User: The target is the E3 ubiquitin-protein ligase ZNRF1.

Target sequence: MLGRRNTNFMQLCISGFFILWQGIKCPVCSKFVPPDDVECHLVMCLTKPRIIYNEDVLVEDKGECVICLEELTQGDTIARLPCLCIYHKVCIDAWFKVNRSCPEHPLD

Starting binder: SPSEGELLIILVDTKVAVRKTIKAGVASKEMEKLMNELRKVRREYMNTPPGEGKEKVAKRMIEILKKLIDLILSLPHVPDKKTLKEHKEILN

Predicted complex (target, then binder):
């Protein structure tokens, strides 16, 4: 939450001004956006299509899924994103409920 | 206190930032230790049913995340610095 609620601010007693000064958290990708980048960032995020991934079964171990911090092991059901990143299918589906971007490639 | 969705976002963003510091060769042994602790607490969190116990595990995870973010922010060149600062405020 932004600072103290409803502070008595002589010239600046409106929550809209605090948002402009501090920037915002993007409702699409959840990344903080500084005030001078808000319009450009939001246009790009709101017009970006949803990521479509290929579902597959992993044929060899691939290290760690950044979302759950557990190993990507042979036999796991995975998602291959167009950026070539790999995640457990369950993990990326849960991530896409709160963020539309690849965890490793925000804004791609 | 952060929502479950906010916690997931902060966890993932912090892990990605740690990977960048490792790739750049500037990760500390303390950062690696905290990442190992985070993996263990994350596993415990996922295996704990909803309730007071899960909330206690979440608080432990939040404290580790705060320490990791502080370590990352202490580096001279930090990508997404404002996002990490905002994440720390959400965790407080």
């Amino acid at each position: 939450m932004l600072g103290r609620r409803n502070t008595n601010f002589m010239q600046l007693c409106i929550s809209g001004f605090f948002i402009l000064w501090q920037g915002i958290k993007c409702p699409v990708c959840s990344k903080f956006v500084p005030p001078d980048d808000v319009e450009c960032h939001l246009v790009m995020c709101l017009t970006k299509p949803r990521i479509i991934y290929n579902e597959d079964v992993l044929v060899e171990d691939k290290g760690e899924c950044v979302i759950c911090l557990e190993e990507l092991t042979q036999g796991d059901t995975i998602a291959r994103l167009p950026c070539l990143c790999i995640y457990h299918k369950v993990c990326i589906d849960a991530w896409f409920k709160v963020n539309r971007s690849c965890p490793e490639h925000p804004l791609d | 206190s952060p929502s479950e969705g906010e916690l997931l976002i902060i966890l993932v963003d912090t892990k990605v930032a740690v990977r960048k510091t490792i790739k750049a060769g500037v990760a500390s042994k303390e950062m690696e230790k905290l990442m190992n602790e985070l993996r263990k607490v994350r596993r415990e969190y996922m295996n704990t049913p909803p309730g007071e116990g899960k909330e206690k595990v979440a608080k432990r995870m939040i404290e580790i995340l705060k320490k990791l973010i502080d370590l990352i922010l202490s580096l001279p060149h930090v990508p997404d610095k404002k996002t990490l600062k905002e994440h720390k405020e959400i965790l407080n």

The structures and outcomes here are model-based predictions, none of them tested experimentally.

The first design makes Arg19Pro and Arg43Glu in the binder, whose Arg19 and Arg43 form salt bridges with target Glu104 and Glu70, respectively. Which is predicted to bind more tightly, this design or the start?

Model: The start, by a large predicted margin, so it remains the running best. The variant has no reliable placement on the target. Proline probably disturbs helix 1 as well as removing a charge, while Glu43 may repel target Glu70.

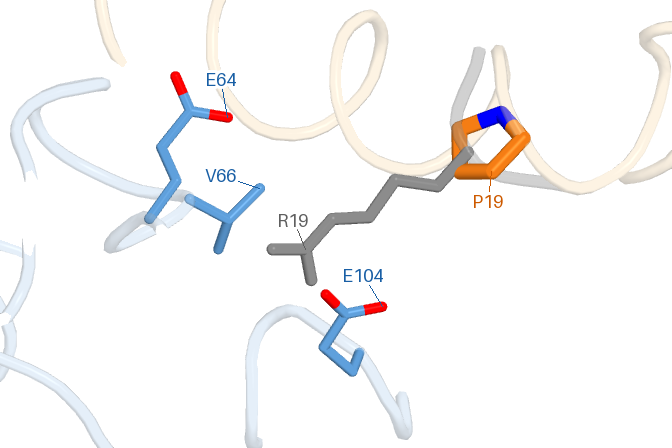
Arg19Pro is overlaid on the earlier pose near target Glu64, Val66 and Glu104, with the old side chain gray, the new one orange and target residues blue. In every panel, a dashed line is a polar contact in that particular model; some don't hold up in repeat predictions, and the text doesn't count them.

User: Is Arg39Lys with Arg42Met favourable or unfavourable? Both helix 2 arginines rest against target Leu69; Arg39 also pairs with target Glu64, and Arg42 hydrogen-bonds to the backbone of target Ile67.

Model: Unfavourable, the predictions say, and the binding geometry becomes uncertain. Lysine keeps the charge with less reach, and methionine's side chain cannot donate that hydrogen bond, so either could contribute.

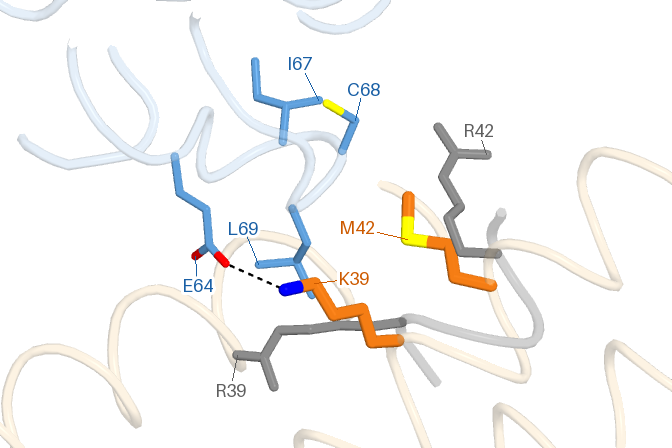
Arg39Lys and Arg42Met are shown with target Glu64, Ile67, Cys68 and Leu69.

User: Would Leu8Met, Val12Ala and Arg19Leu be expected to hurt binding? Along helix 1, Leu8 touches target Trp95, Val12 sits against target Ile67, Trp95 and Pro103, and Arg19 pairs with target Glu104.

Model: Yes, they are predicted to hurt greatly. No dependable complex emerges, but alanine plausibly underfills a hydrophobic patch, and leucine cannot form the salt bridge.

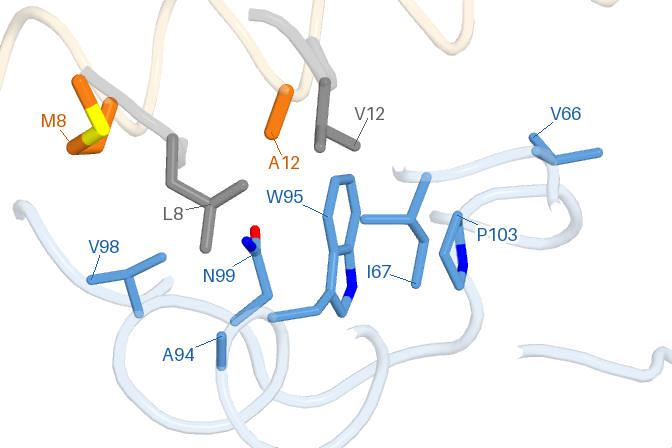
Val12Ala and Leu8Met appear among target residues including Ile67, Trp95 and Pro103.

User: Arg19Tyr with Leu38Met changes the partner of target Glu104 and a helix 2 leucine touching target Leu69. Does this or the running best have the tighter modelled binding?

Model: The running best is predicted to bind far more tightly. The new contacts are unclear, though the lost charge at position 19 is again a suspect.

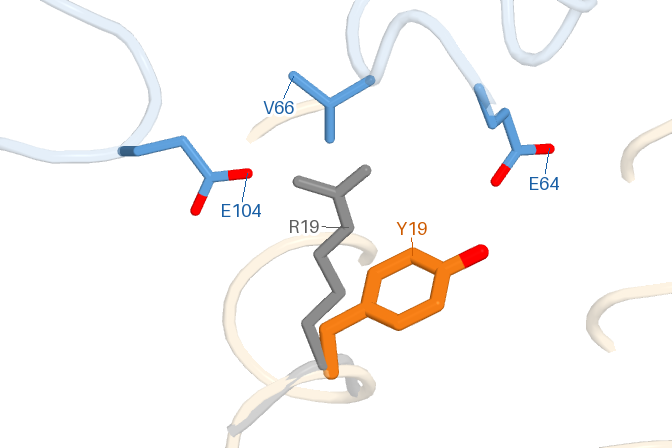
Arg19Tyr is laid onto the earlier pose beside target Glu64, Val66 and Glu104.

User: Binder Gly5, in helix 1, only grazes target Val98. Is Gly5Ile favourable or unfavourable?

Model: Strongly unfavourable, as modelled, with no settled binding position. There may be too little room beside target Val98 for a branched side chain.

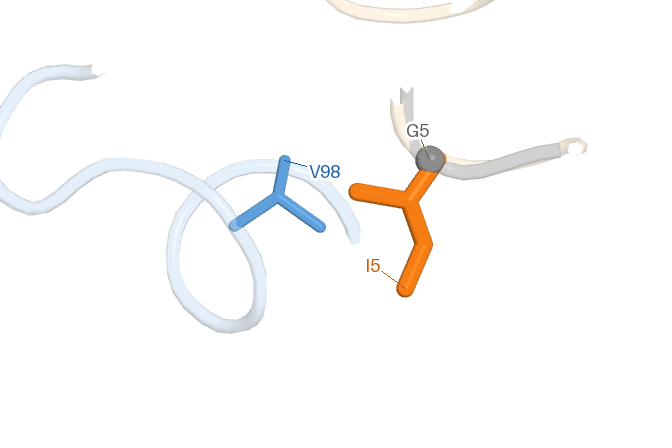
Gly5Ile is overlaid on the earlier pose next to target Val98.

User: Would Arg39Asn and Arg43Tyr hurt? These arginines pair with target Glu64 and Glu70, respectively.

Model: Yes, weaker binding is expected. The variant's placement is uncertain, but neutral side chains probably complement this acidic stretch of the target less well.

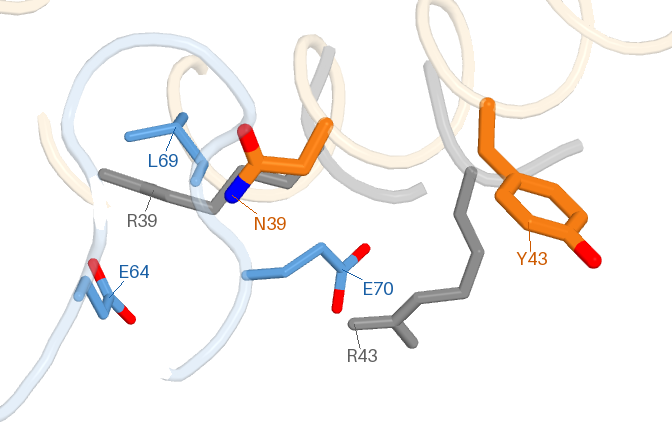
Arg39Asn and Arg43Tyr are shown with target Glu64, Leu69 and Glu70.

User: How does a design with Leu38Glu, Lys82His and Thr83Lys compare with the running best? Leu38 touches target Leu69; in helix 4, Lys82 has no lasting contact and Thr83 just brushes target Lys31.

Model: The running best has the stronger predicted binding. Without a trustworthy structure, possible causes include a charge against the target's hydrophobic Leu69 and repulsion from its Lys31.

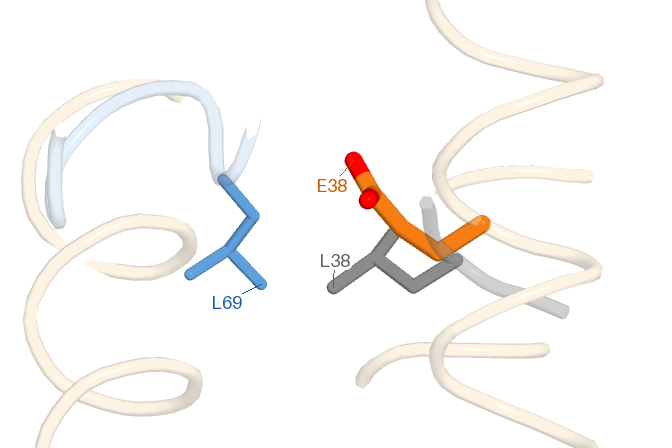
Leu38Glu appears beside target Leu69.

User: Is Arg39Asn with Thr83Phe favourable? Arg39 contacts target Glu64 and Leu69, while Thr83 lies at the edge of target Lys31.

Model: No, it is computed to be very unfavourable, with no clear bound arrangement. Losing the salt bridge probably matters, and the bulky phenylalanine may add to the cost.

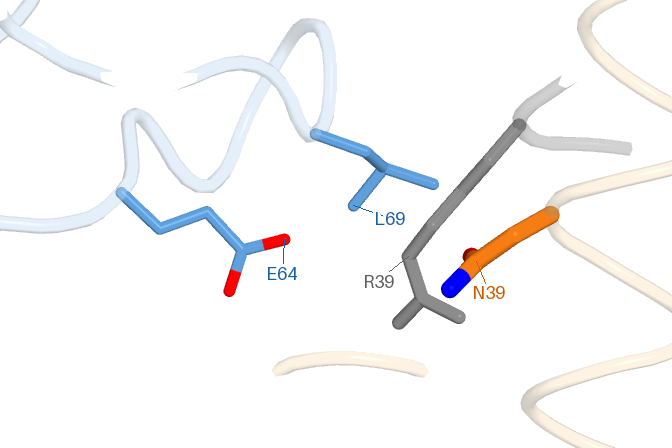
Arg39Asn is shown with target Glu64 and Leu69.

User: Binder Glu86, in helix 4, lies against target Phe32. Would Glu86Ala hurt?

Model: No, it is actually predicted to help, and this becomes the running best. Ala86 makes no persistent contact. Binder Ile90 now meets target Lys25, while binder Glu6 loses its salt bridge to that lysine. The gain may come from removing a carboxylate from an aromatic surface, where it would have to shed water.

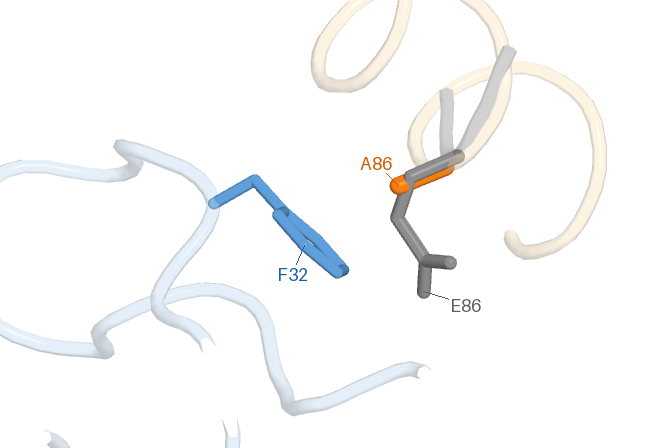
Glu86Ala appears beside target Phe32.

User: Leu38 and Arg39 both touch target Leu69, and Arg39 pairs with target Glu64. Which is expected to bind more tightly, the running best or a design adding Leu38His and Arg39Glu?

Model: The running best, by a wide computed margin. The variant cannot be placed reliably; Glu39 probably turns attraction to target Glu64 into repulsion.

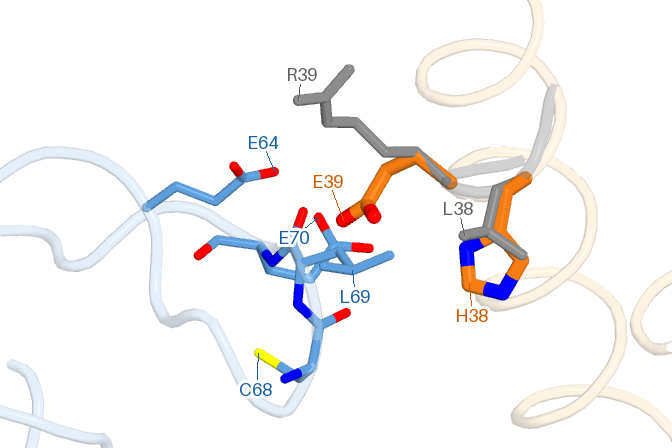
Arg39Glu and Leu38His are overlaid on the earlier pose near target Glu64, Cys68, Leu69 and Glu70.

User: Arg43 forms a salt bridge with target Glu70. Is Arg43Lys favourable or unfavourable?

Model: Neither; it looks neutral in the predictions, and Arg43 stays. Lys43 hardly reaches target Glu70, suggesting that a close salt bridge is dispensable here, at least while the positive charge remains.

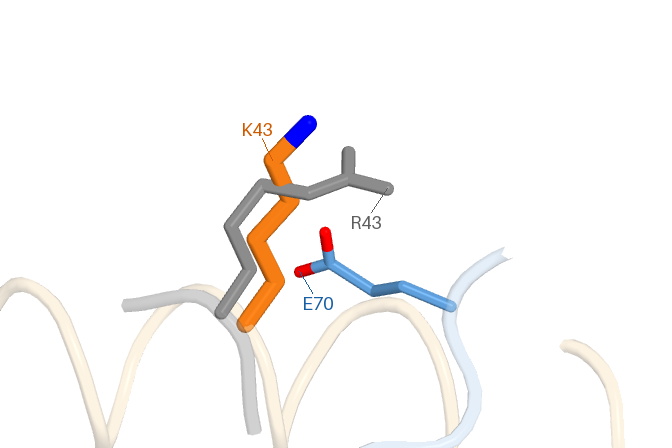
Arg43Lys is shown with target Glu70.

User: Would Arg39Asn, His87Thr and Ile90Glu hurt? Arg39 pairs with target Glu64, His87 skims target Lys25 and Ser30, and Ile90 rests on that same lysine.

Model: Yes, a large loss is predicted, and the contacts are unresolved. Every design with Asn39 has fared worse, which points to the missing arginine, although other replacements always accompany it.

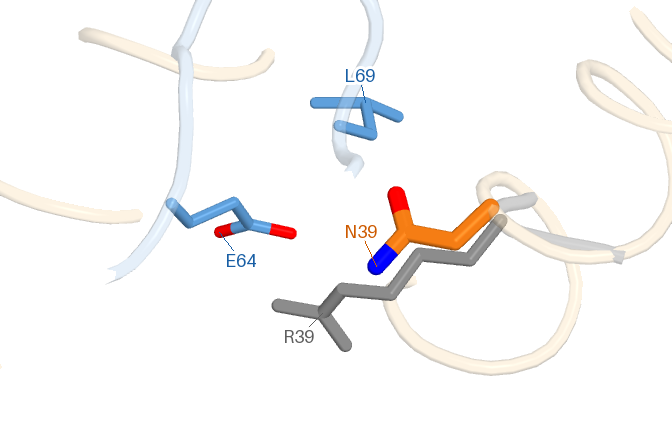
Arg39Asn is laid onto the earlier pose beside target Glu64 and Leu69.

User: Compare Arg19Tyr alone, which replaces the partner of target Glu104, with the running best. Which has the higher computed affinity?

Model: The running best, with far stronger predicted binding. The variant finds no convincing position. This isolates position 19, and the likely explanation is that tyrosine cannot supply the charge pairing with target Glu104.

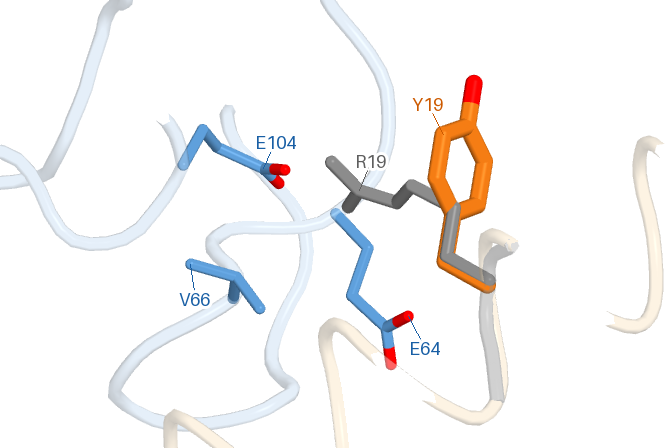
Arg19Tyr is overlaid on the earlier pose with target Glu64, Val66 and Glu104.

User: Are Leu8Met, Lys82Glu and Ala86Tyr together favourable or unfavourable? Leu8 touches target Trp95, Lys82 now touches target Phe32, and Ala86 has no stable partner.

Model: Favourable, by prediction, and all three enter the running best. Met8 covers target Ala94 as well as Trp95, Glu82 stays against target Phe32, and Tyr86 lies on target Lys25 and Phe32.

Elsewhere, binder Ile9 gains target Ser30, and binder Val16 gains target Val66 and Pro103. The binder gives up Leu11's packing against target Leu69, Ile90's against target Lys25, and Arg42's hydrogen bond to target Ile67. Flexible methionine and aromatic tyrosine plausibly cover more nonpolar surface, but no replacement can be credited alone.

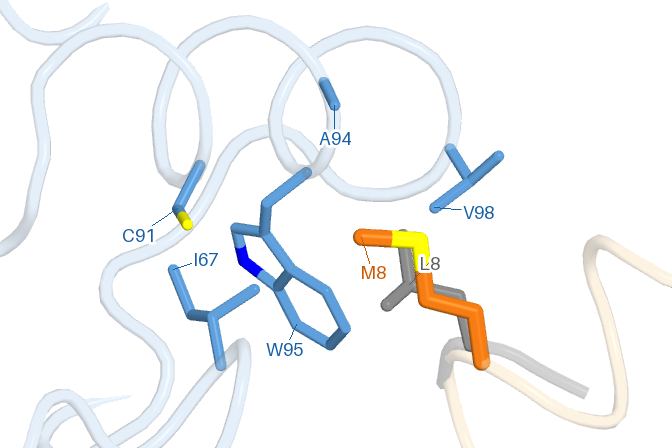
Leu8Met appears with target Ile67, Cys91, Ala94, Trp95 and Val98.

User: Would Lys15Glu, Asp80His and Thr83Tyr hurt? Lys15, in helix 1, pairs with target Glu64 and touches target Val66 and Leu69. Asp80, in a loop, pairs with target Lys31, which Thr83 also touches while hydrogen-bonding to the backbone of target Phe32.

Model: Yes, they are expected to hurt badly, leaving no well-defined complex. Glu15 may repel target Glu64, and the other replacements probably disrupt the polar contacts around target Lys31.

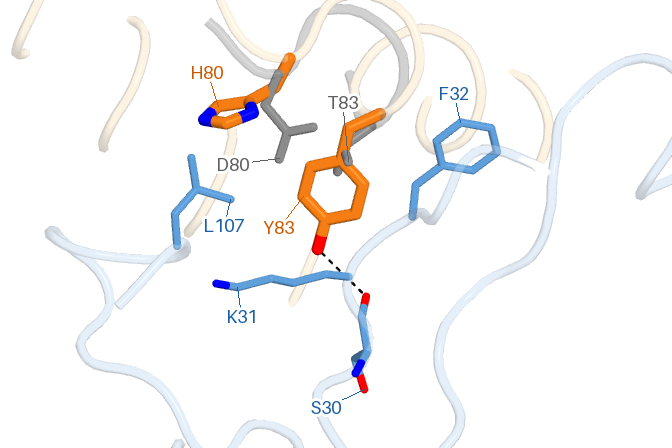
Thr83Tyr and Asp80His are shown with target Ser30, Lys31, Phe32 and Leu107.

User: Which is predicted to bind more tightly, the running best or a design with Met8Glu, Lys20Tyr and Arg42Asn? Met8 touches target Ala94 and Trp95, and Lys20 grazes target Glu104. Arg42 now lies against target Cys68 and Leu69, hydrogen-bonding to the cysteine's backbone.

Model: The predictions strongly prefer the running best. The variant's geometry is doubtful, but glutamate likely suits the hydrophobic patch poorly, and asparagine may be too short to reach the target backbone.

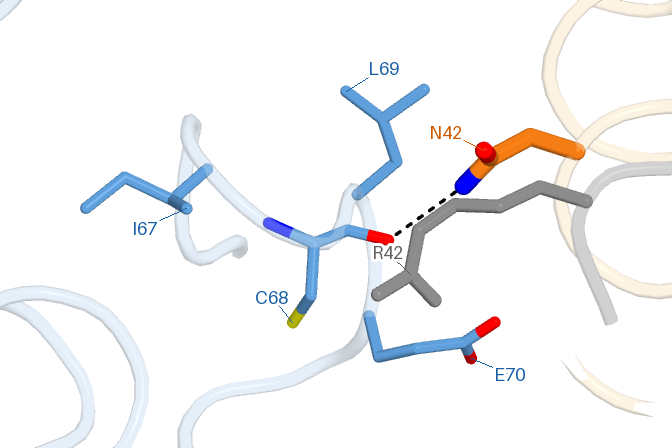
Arg42Asn appears with target Ile67, Cys68, Leu69 and Glu70.

User: Binder Met46, in helix 2, has no regular contact with the target. Is Met46Arg favourable or unfavourable?

Model: Unfavourable, as computed. Arg46 forms a salt bridge with target Glu70, while binder Val16 loses target Val66 and Pro103. The new charge pair may not repay that lost packing.

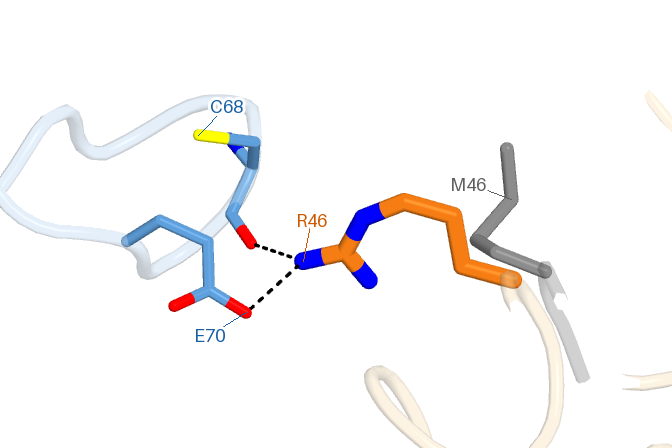
Met46Arg is shown with target Cys68 and Glu70.

User: Would Leu11Val and Lys15Val hurt? Leu11 lightly brushes target Leu69, while Lys15 pairs with target Glu64 and touches target Val66 and Leu69.

Model: No, they are predicted to help greatly, and both join the running best. Val11 has no sustained contact, and Val15 keeps target Val66 and Leu69 without the salt bridge. Binder Arg42 leaves target Cys68 to hydrogen-bond with the backbone of target Ile67 again, and binder Val16 loses target Pro103. Compact valine may suit the nonpolar neighbours of position 15 better than a charged residue, though the two replacements are not separated.

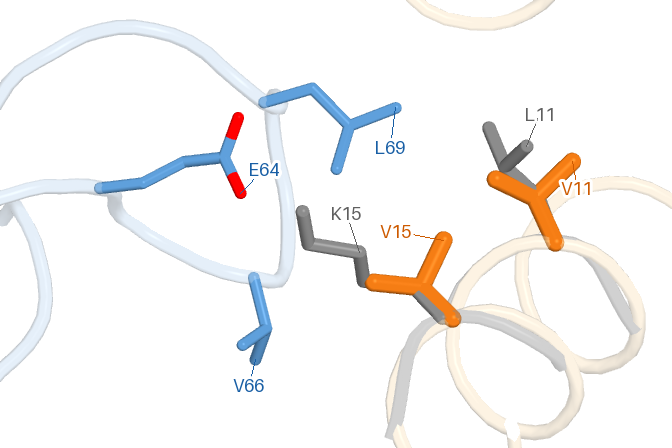
Lys15Val and Leu11Val appear with target Glu64, Val66 and Leu69.

User: How does a design with Arg39Trp, Glu82Met and Thr83Ile compare with the running best? Arg39 contacts target Glu64 and Leu69, Glu82 touches target Phe32, and Thr83 holds target Lys31 and the Phe32 backbone.

Model: The running best is expected to bind much more tightly. Trp39 touches target Leu69 and hydrogen-bonds to its backbone, but the salt bridge is gone. Met82 only skims target Pro34, Ile83 has no firm contact, and binder Asp80 loses target Lys31. Losses in both regions probably outweigh the new hydrogen bond.

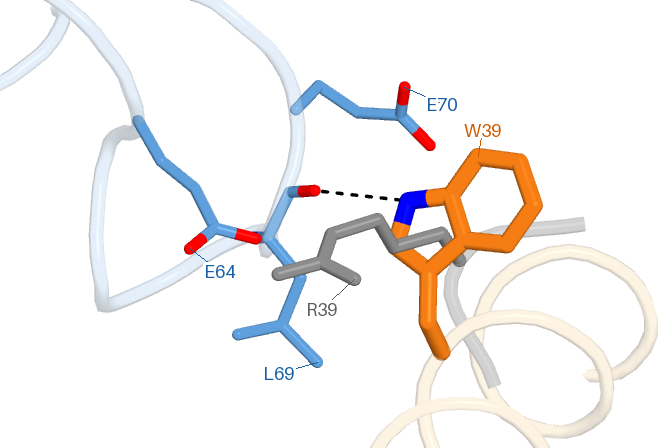
Arg39Trp is shown with target Glu64, Leu69 and Glu70.

User: Which design is best overall?

Model: The one carrying Leu8Met, Leu11Val, Lys15Val, Lys82Glu and Glu86Tyr relative to the start. Its predicted binding is far better, and its interface is modelled with confidence.

Final binder: SPSEGELMIIVVDTVVAVRKTIKAGVASKEMEKLMNELRKVRREYMNTPPGEGKEKVAKRMIEILKKLIDLILSLPHVPDKETLKYHKEILN

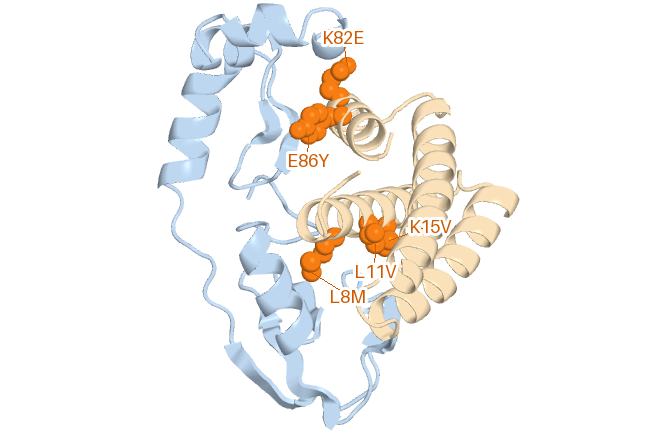
The whole final complex shows the target in pale blue and the binder in pale orange, with side chains that differ from the start as orange spheres.

User: What does this target want from a binder?

Model: The predictions favour a hydrophobic face on helix 1: Met8, Ile9 and Val12 around target Trp95, and Val15 against target Val66 and Leu69, supported by Leu38 from helix 2.

They favour arginines around that face, with Arg19 pairing with target Glu104, Arg39 with target Glu64, and Arg42 reaching the backbone of target Ile67. The case is clearest for Arg19, the only one of these replaced alone. Position 43 accepts arginine or lysine. Near target Lys25, Lys31 and Phe32, the preferred binder combines acidic Asp80 and Glu82, hydrogen-bonding Thr83 and aromatic Tyr86.

The predictions argue against bulk at binder position 5, arginine at 46 and loss of the arginine at 19. From combined replacements, they also discourage changing Arg39 or Arg42, or putting glutamate at 8, 15 or 38, where the binder meets the target's nonpolar surface.